An arginine on a helix, with a leucine one turn away and acidic residues close by, marked the site that this nanobody was modelled to cover. The target was a ligand-binding SRPBCC domain-containing protein from Verrucomicrobiota. All structures and outcomes described here are predictions, and none was checked by experiment.

Target sequence: MATRTHILERTTHVPRPLAEVFPFFANARNLERITPPGMGFRIASAHPLDMKRNLMIDYQLRIAGIPLRWRSQIAEWDPPHSFTDVQVTGPYAEWVHRHEFHAEGEHTIMCDVVRYSLPFGVLGNLALPFVKRQLRDIFDYRELAIRCLFSQPTPSQ

Starting nanobody: QVQLVESGGGLVQAGGSLRLSCAASGSIFDDNSMGWYRQAPGKERELVAAISSGGITAYADSVKGRFTISRDNAKNTVYLQMNSLKPEDTAVYYCNFEQKVGRGRFSRRATYWGKGTPVTVSS

In silico complex, binder last:
Amino acid sequence: MATRTHILERTTHVPRPLAEVFPFFANARNLERITPPGMGFRIASAHPLDMKRNLMIDYQLRIAGIPLRWRSQIAEWDPPHSFTDVQVTGPYAEWVHRHEFHAEGEHTIMCDVVRYSLPFGVLGNLALPFVKRQLRDIFDYRELAIRCLFSQPTPSQ
Amino acid sequence: QVQLVESGGGLVQAGGSLRLSCAASGSIFDDNSMGWYRQAPGKERELVAAISSGGITAYADSVKGRFTISRDNAKNTVYLQMNSLKPEDTAVYYCNFEQKVGRGRFSRRATYWGKGTPVTVSS
């Protein structure tokens, strides 16, 4: 039962200072605003959510039209620099998502590092091209949506 | 270096339509995005719409359902179809091109801007 681990890394340049960017991500309900609309993503947990280490967050979403539930736990919480969520229940065998935030003057550099593996060992590898494409699309949307939400860029020269 | 050439702006009555285009040329890498920003007098420039090289789109809430962004990767050209125009859409529209240089967290973003094309929507 060999399990292959995959890594996705993304860097997003946000034209806002860290003090403005991190609080957006510290509110878990804002994840709905940066997830592709076709996924029907919503937070199902009781409100309010007090972001801290070990917080459990429940989501509802659709993947390829199929409804599913996902439970995450905040494994690390180090505001305003980083946090990590891990899958407790969901469609992956493993999902660990580290969020890093670095100030660069009046801008913020976000880094997303996802380590994941698919269930069913070698048979899960048949789904791998689909999963990679889906994750690429999700994170492409996330980056563009973040830029739309924080879009007060520097004027041209 | 990347150069951007915009076209398609002008004067239009409220409810009308315009189509903007912007062609990129030069040293273009695969991982890029193109988009449109706008700046009204006395306001900051805001992102209107963006599209990744893979075709993923995002829109500002103020234009969803009225504007459509698309791109032709063979020509490195982005289009913005603007329908149901309102006086509030009056602005200078700037083409934006961004591409990732490097990989992972060591990547850098190279950003390029067009000169802007004015759009005026009369009431």

Residues are numbered sequentially along each chain, without an antibody numbering scheme. That arginine, target Arg147, met binder Ser33 of CDR1, Leu47 of the framework and Glu98 of CDR3. The binder's CDR2 lay along the helix from target Asp137 to Leu144, while CDR3 also reached the strand carrying target Thr11 and His13. Each variant was built on, and compared with, the best design so far, called the working design.

## Variant 1: Tyr59→Trp/Arg109→Lys

Binder Tyr59 only grazed target Cys148. Binder Arg109 hydrogen-bonded to the target's Thr11 backbone, rested against His13 and formed a salt bridge with Glu143, though it lay near the positive Arg147. The variant underperformed in silico and was dropped. Trp59 added no contact, and Lys109 kept only the salt bridge. Losing arginine's broad, flat end group may have mattered, but the two changes were not separated.

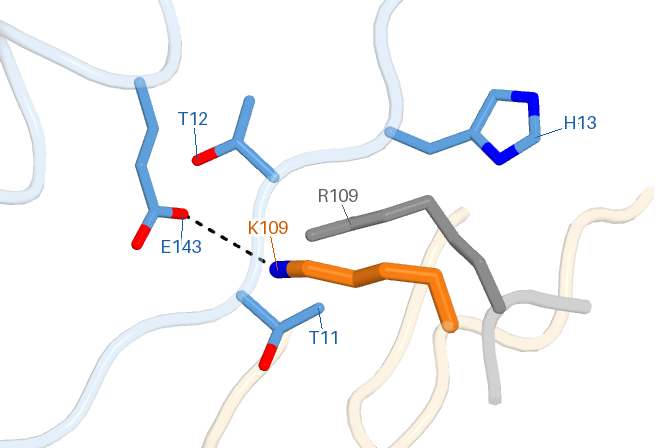
Arg109→Lys beside target Thr11, His13 and Glu143, with the old side chain gray, the new one orange and target residues blue. Here and below, any dashes link polar atoms that lie close in one sampled model; the text goes by what most predictions agree on, which may be fewer bonds.

## Variant 2: Ile56→Lys

In CDR2, Ile56 lay against target Asp137, Asp140 and Tyr141. Predicted affinity decreased, so isoleucine stayed. Lysine formed a salt bridge with Asp137 but left Tyr141, and binder Ala50 lost contact with target Leu144. The new charge pair apparently did not repay the lost packing.

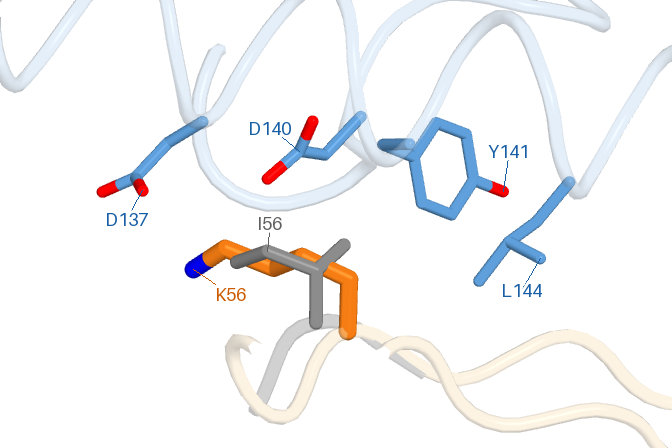
Ile56→Lys with target Asp137, Asp140, Tyr141 and Leu144.

## Variant 3: Ile56→Val/Arg108→Pro

The same binder isoleucine was shortened by one carbon, and proline replaced CDR3's Arg108, which had no lasting target contact. This was a better predicted binder, and it became the working design. Val56 kept isoleucine's partners, and Pro108 made no steady contact. In the framework, Glu46 reached target Pro153, and Leu47 rearranged its backbone hydrogen bonding to engage target Ser151 and Gln152. Valine may have fitted more easily, or proline may have stiffened the loop.

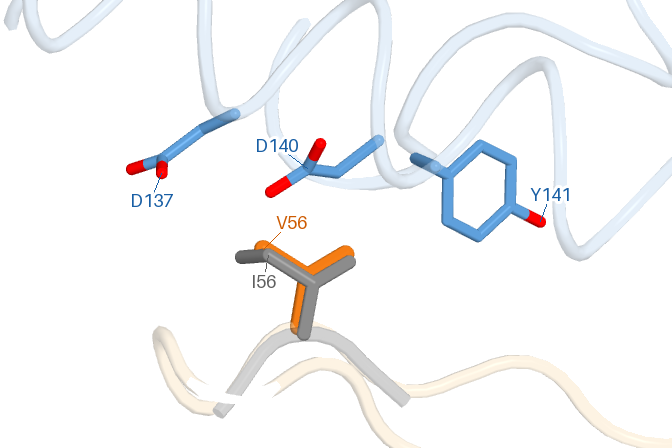
Ile56→Val with target Asp137, Asp140 and Tyr141.

## Variant 4: Ala50→Ser/Val56→Asp

Binder Ala50 touched target Leu144, while Val56 covered the target's two aspartates and Tyr141. By the model, the variant was far less likely to bind, and it was discarded. No reliable pose emerged. Repulsion between Asp56 and those aspartates was a plausible cause, though serine also brought a polar group next to a leucine.

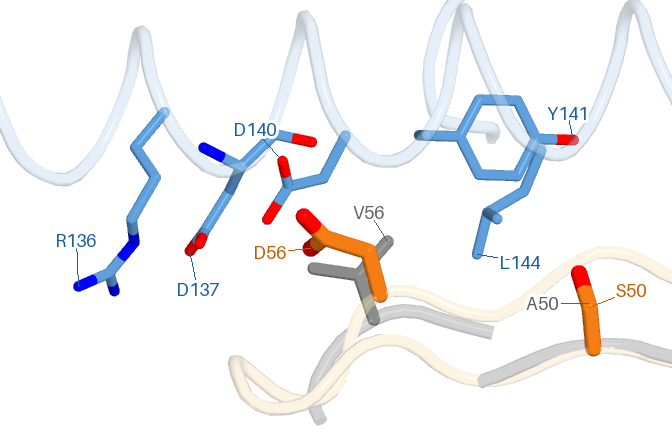
Ala50→Ser/Val56→Asp laid onto the earlier design's pose, near target Asp137, Asp140, Tyr141 and Leu144.

## Variant 5: Ala58→Gln/Glu98→Phe

Binder Ala58 also sat against target Leu144, and binder Glu98 formed a salt bridge with target Arg147. The modelled interaction got much weaker, and neither change was kept. Gln58 touched target Ala145 in place of Leu144. Phe98 lay against Arg147, but binder Leu47 lost that residue, and binder Glu46 lost target Gln152 and Pro153. Either larger side chain could have nudged the framework away.

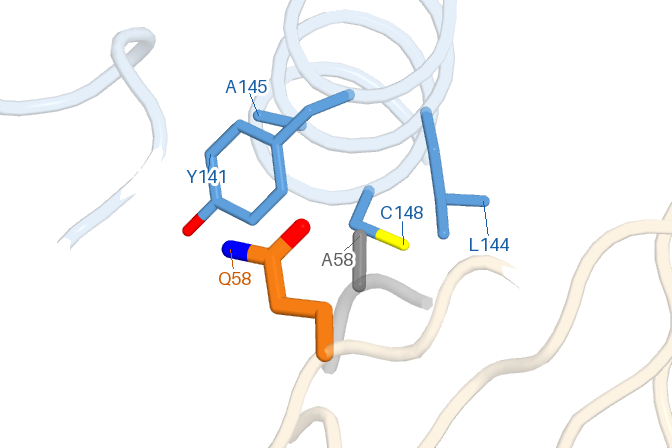
Ala58→Gln with target Tyr141, Leu144, Ala145 and Cys148.

## Variant 6: Ala50→Asp

Here the only change was at binder Ala50, whose methyl group met target Leu144. Predicted affinity decreased sharply, and alanine was retained. The model could not place the nanobody with confidence. Despite the nearby target Arg147, burying a carboxylate against leucine was probably too costly, since a charge must shed water to enter such a spot.

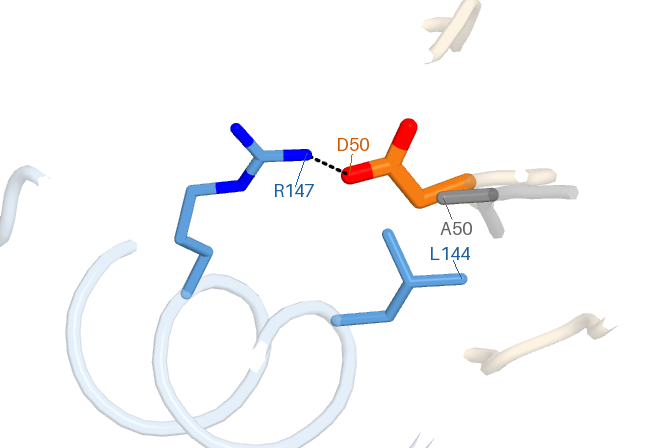
Ala50→Asp with target Leu144 and Arg147.

## Variant 7: Phe106→Leu

Phe106 of CDR3 rested on target His102 and Ile109. Predicted affinity was essentially unchanged, and the working design kept phenylalanine. Leucine held on to His102 and traded Ile109 for target Cys111, suggesting that this strand surface accepted either hydrophobic shape.

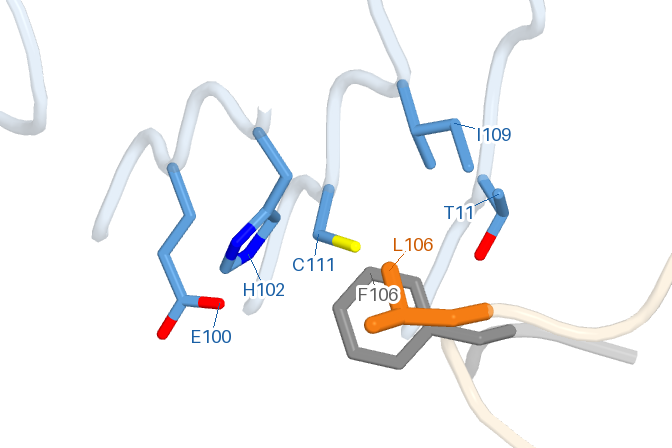
Phe106→Leu with target His102, Ile109 and Cys111.

## Variant 8: Ala50→Phe/Asn96→Asp

An aromatic residue replaced binder Ala50 against target Leu144, and an acid replaced binder Asn96, which just brushed target Arg147. The result was a far poorer predicted binder and was set aside. It had no dependable pose to inspect. The ring may have been too large for alanine's space, although this pair alone could not assign the blame.

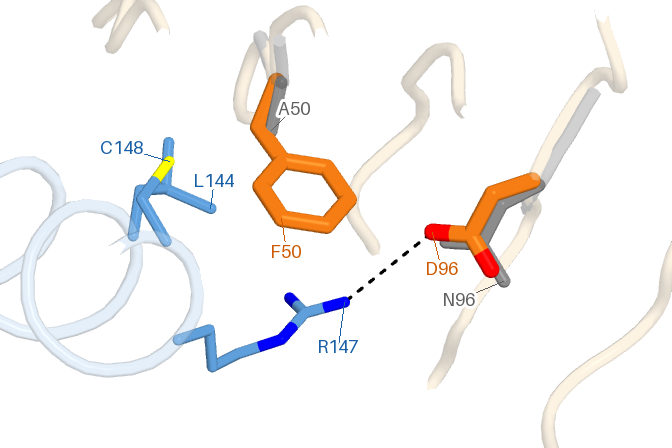
Ala50→Phe/Asn96→Asp with target Leu144, Arg147 and Cys148.

## Variant 9: Val56→Asp

Binder Val56, lying on target Asp137, Asp140 and Tyr141, was now changed alone. The variant underperformed severely in silico, so valine remained. Again the complex could not be modelled reliably. This change was thus enough for a loss like that of variant 4, probably because it put a negative charge beside two others while removing nonpolar contact.

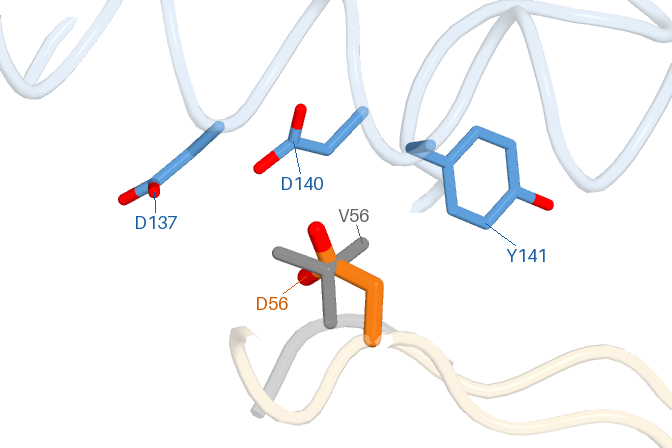
Val56→Asp with target Asp137, Asp140 and Tyr141.

## Variant 10: Ala50→Tyr/Val56→His

Rings replaced two small binder side chains, Ala50 on target Leu144 and Val56 beside target Tyr141 and the aspartates. Binding became far less likely, by the model, and both changes were rejected. With no trustworthy pose, crowding between CDR2 and the helix was a reasonable guess.

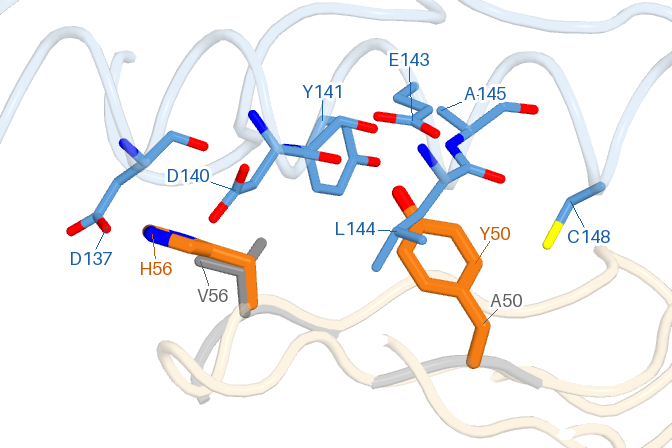
Ala50→Tyr/Val56→His laid onto the earlier design's pose, near target Asp137, Asp140, Tyr141 and Leu144.

## Variant 11: Glu98→Leu

This change removed the salt bridge between binder Glu98 and target Arg147. Predicted affinity increased, and Leu98 joined the working design. Leucine packed against the same arginine, while binder Leu47 lost a backbone hydrogen bond to target Ser151. Arginine offers a hydrocarbon stem as well as a charge, and nonpolar contact may have been worth more here than an ion pair that required stripping water from glutamate.

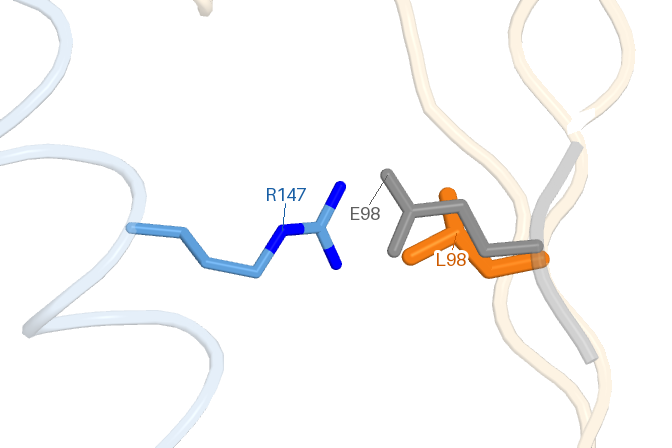
Glu98→Leu with target Arg147.

## Variant 12: Ser52→Gln/Arg105→Lys

Binder Ser52 touched target Asp140. Binder Arg105 lay against the target's Glu9, paired with Glu100 near Arg98, and made a backbone hydrogen bond to Thr11. The modelled interaction weakened greatly, and the variant was dropped. Gln52 still touched Asp140, and Lys105 kept Glu100 and Thr11 while exchanging Glu9 for target Cys111. Binder Leu98 came away from target Arg147. These modest shifts did not clearly explain so large a loss.

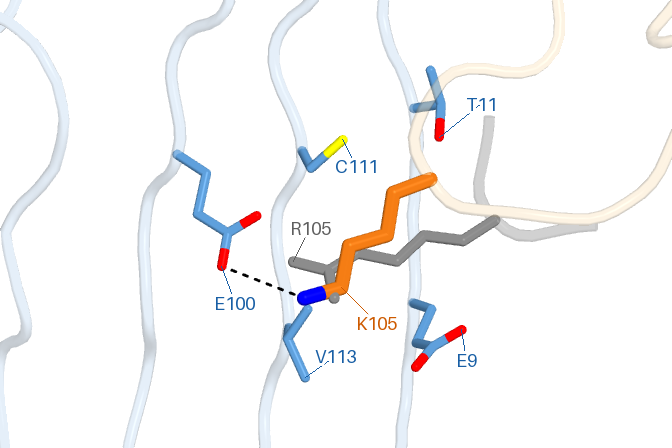
Arg105→Lys with target Glu9, Thr11, Glu100 and Cys111.

## Variant 13: Asn96→Asp

By now, binder Asn96 hydrogen-bonded to target Arg147. The variant performed about the same in silico, so asparagine stayed. Asp96 turned the hydrogen bond into a salt bridge, whose attraction may have been offset by the cost of burying a charge. This tolerance pointed to Phe50 as the trouble in variant 8, though that design still carried Glu98.

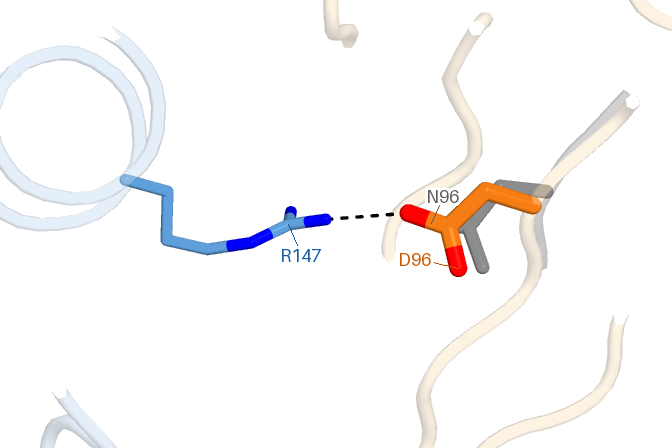
Asn96→Asp with target Arg147.

## Variant 14: Ser52→Asn/Val56→Tyr

Both original CDR2 residues touched target Asp140, and Val56 also met target Asp137 and Tyr141. Predicted affinity fell steeply, and the working design stood. The model found no convincing placement. Both side chains had grown, so either might have held the loop off the helix.

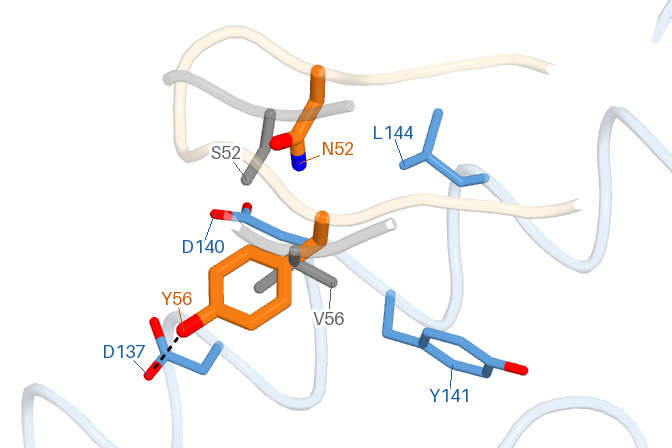
Ser52→Asn/Val56→Tyr with target Asp137, Asp140, Tyr141 and Leu144.

## Variant 15: Ser52→Tyr/Leu98→Asp

Binder Ser52 rested on target Asp140, and binder Leu98 on target Arg147. Replacing them gave a much poorer predicted binder, which was not kept. Tyr52 hydrogen-bonded to the target's Arg10 and Glu143 and spread over Asp140 and Leu144. Asp98 paired with Arg147 but sat near the negative Glu143, and binder Asn96 lost its hydrogen bond to Arg147. Repulsion, tyrosine's bulk or both may have outweighed the added contacts.

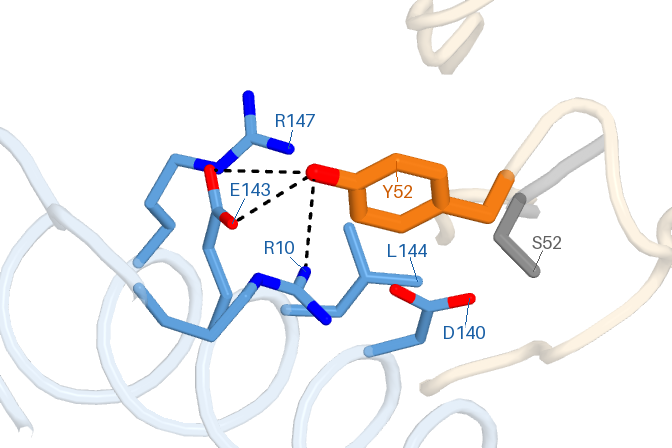
Ser52→Tyr with target Arg10, Asp140, Glu143 and Leu144.

## Variant 16: Ala50→Tyr/Phe106→Leu

Binder Ala50 still met target Leu144, while binder Phe106 now lay on target Cys111. The model judged this variant far less likely to bind, and it was discarded. Its pose was uncertain. Because Leu106 had been neutral earlier, an oversized residue at position 50 was the likelier cause.

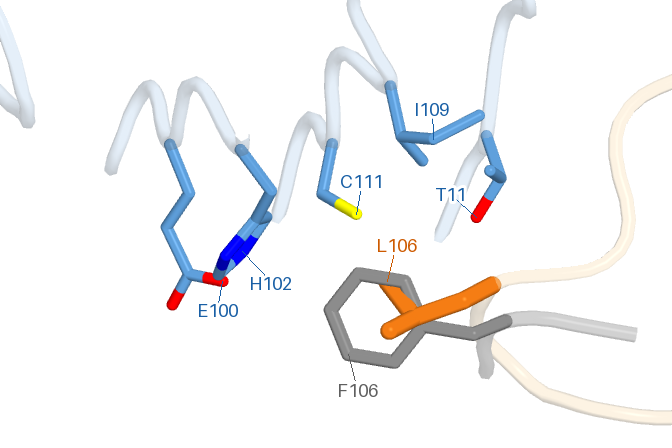
Phe106→Leu with target Thr11, His102, Ile109 and Cys111.

## Variant 17: Ile51→Val/Tyr59→Gly

Binder Ile51 and Tyr59 made only glancing contact with target Leu144 and Cys148, respectively. The modelled interaction held steady, and the changes were not carried forward. Val51 and Gly59 were just as peripheral, which suggested that neither original side chain contributed much to the interface.

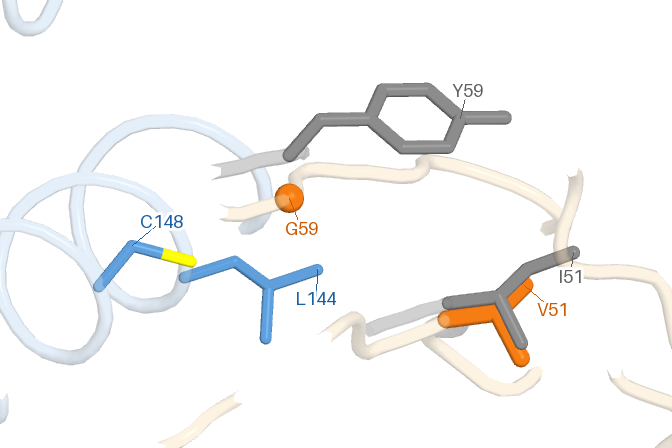
Ile51→Val/Tyr59→Gly with target Leu144 and Cys148.

## Variant 18: Ser107→Thr/Arg109→Ala

In CDR3, Ser107 had no persistent target contact, and Arg109 formed a salt bridge with target Glu143. The variant outperformed the working design in silico and replaced it. Thr107 made backbone hydrogen bonds to target Thr11 and His13, and Ala109 settled against His13. Binder Lys100 took over the Glu143 salt bridge and bonded to the Thr11 backbone, while another bond to Thr11 passed from binder Arg105 to Gly104. Together, the changes seemed to let the loop sit better along the target strand.

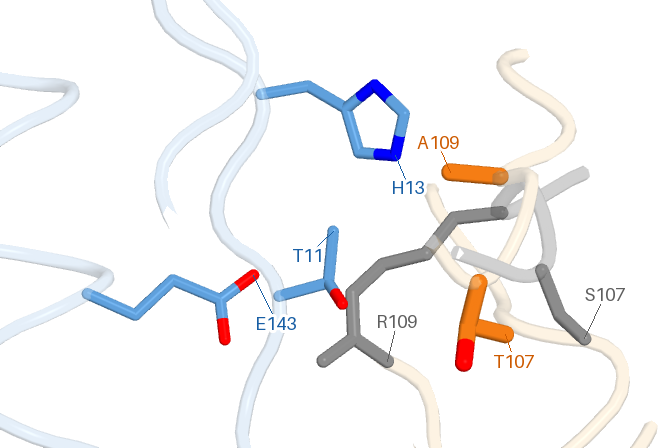
Ser107→Thr/Arg109→Ala with target Thr11, His13 and Glu143.

## The final design and what the predictions favored

Variant 18 was the best overall, and a far better predicted binder than the start. It carried Ile56→Val/Glu98→Leu/Ser107→Thr/Arg108→Pro/Arg109→Ala.

Final nanobody: QVQLVESGGGLVQAGGSLRLSCAASGSIFDDNSMGWYRQAPGKERELVAAISSGGVTAYADSVKGRFTISRDNAKNTVYLQMNSLKPEDTAVYYCNFLQKVGRGRFTPAATYWGKGTPVTVSS

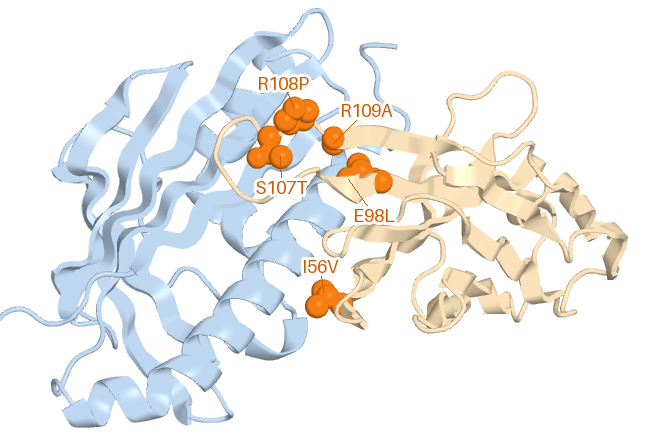
The final complex, with the target pale blue, the binder pale orange and side chains that differ from the start as orange spheres.

Against the target helix, the predictions favored a compact CDR2: alanines at 50 and 58 on target Leu144, serine at 52 by Asp140, and valine at 56 over Asp137, Asp140 and Tyr141. Around target Arg147, they favored hydrogen bonds from binder Ser33 and Asn96, with aspartate tolerated at 96, and packing from framework Leu47. Leucine beat glutamate at binder position 98, although it was no longer a clear contact in the final model.

Along the target strands, the favored CDR3 made backbone hydrogen bonds to Thr11 and His13 and offered a hydrophobic residue at 106. Its Lys100 and Arg105 paired with target Glu143 and Glu100, respectively.

The clearest things to avoid were aspartate at binder position 50 and either aspartate or lysine at 56. Every variant that enlarged position 50, 52, 56 or 58 also lost predicted affinity, though most carried a second change. Adding a salt bridge was not enough by itself: the predictions favored small side chains close against the helix and a CDR3 backbone bonded along the neighboring strand.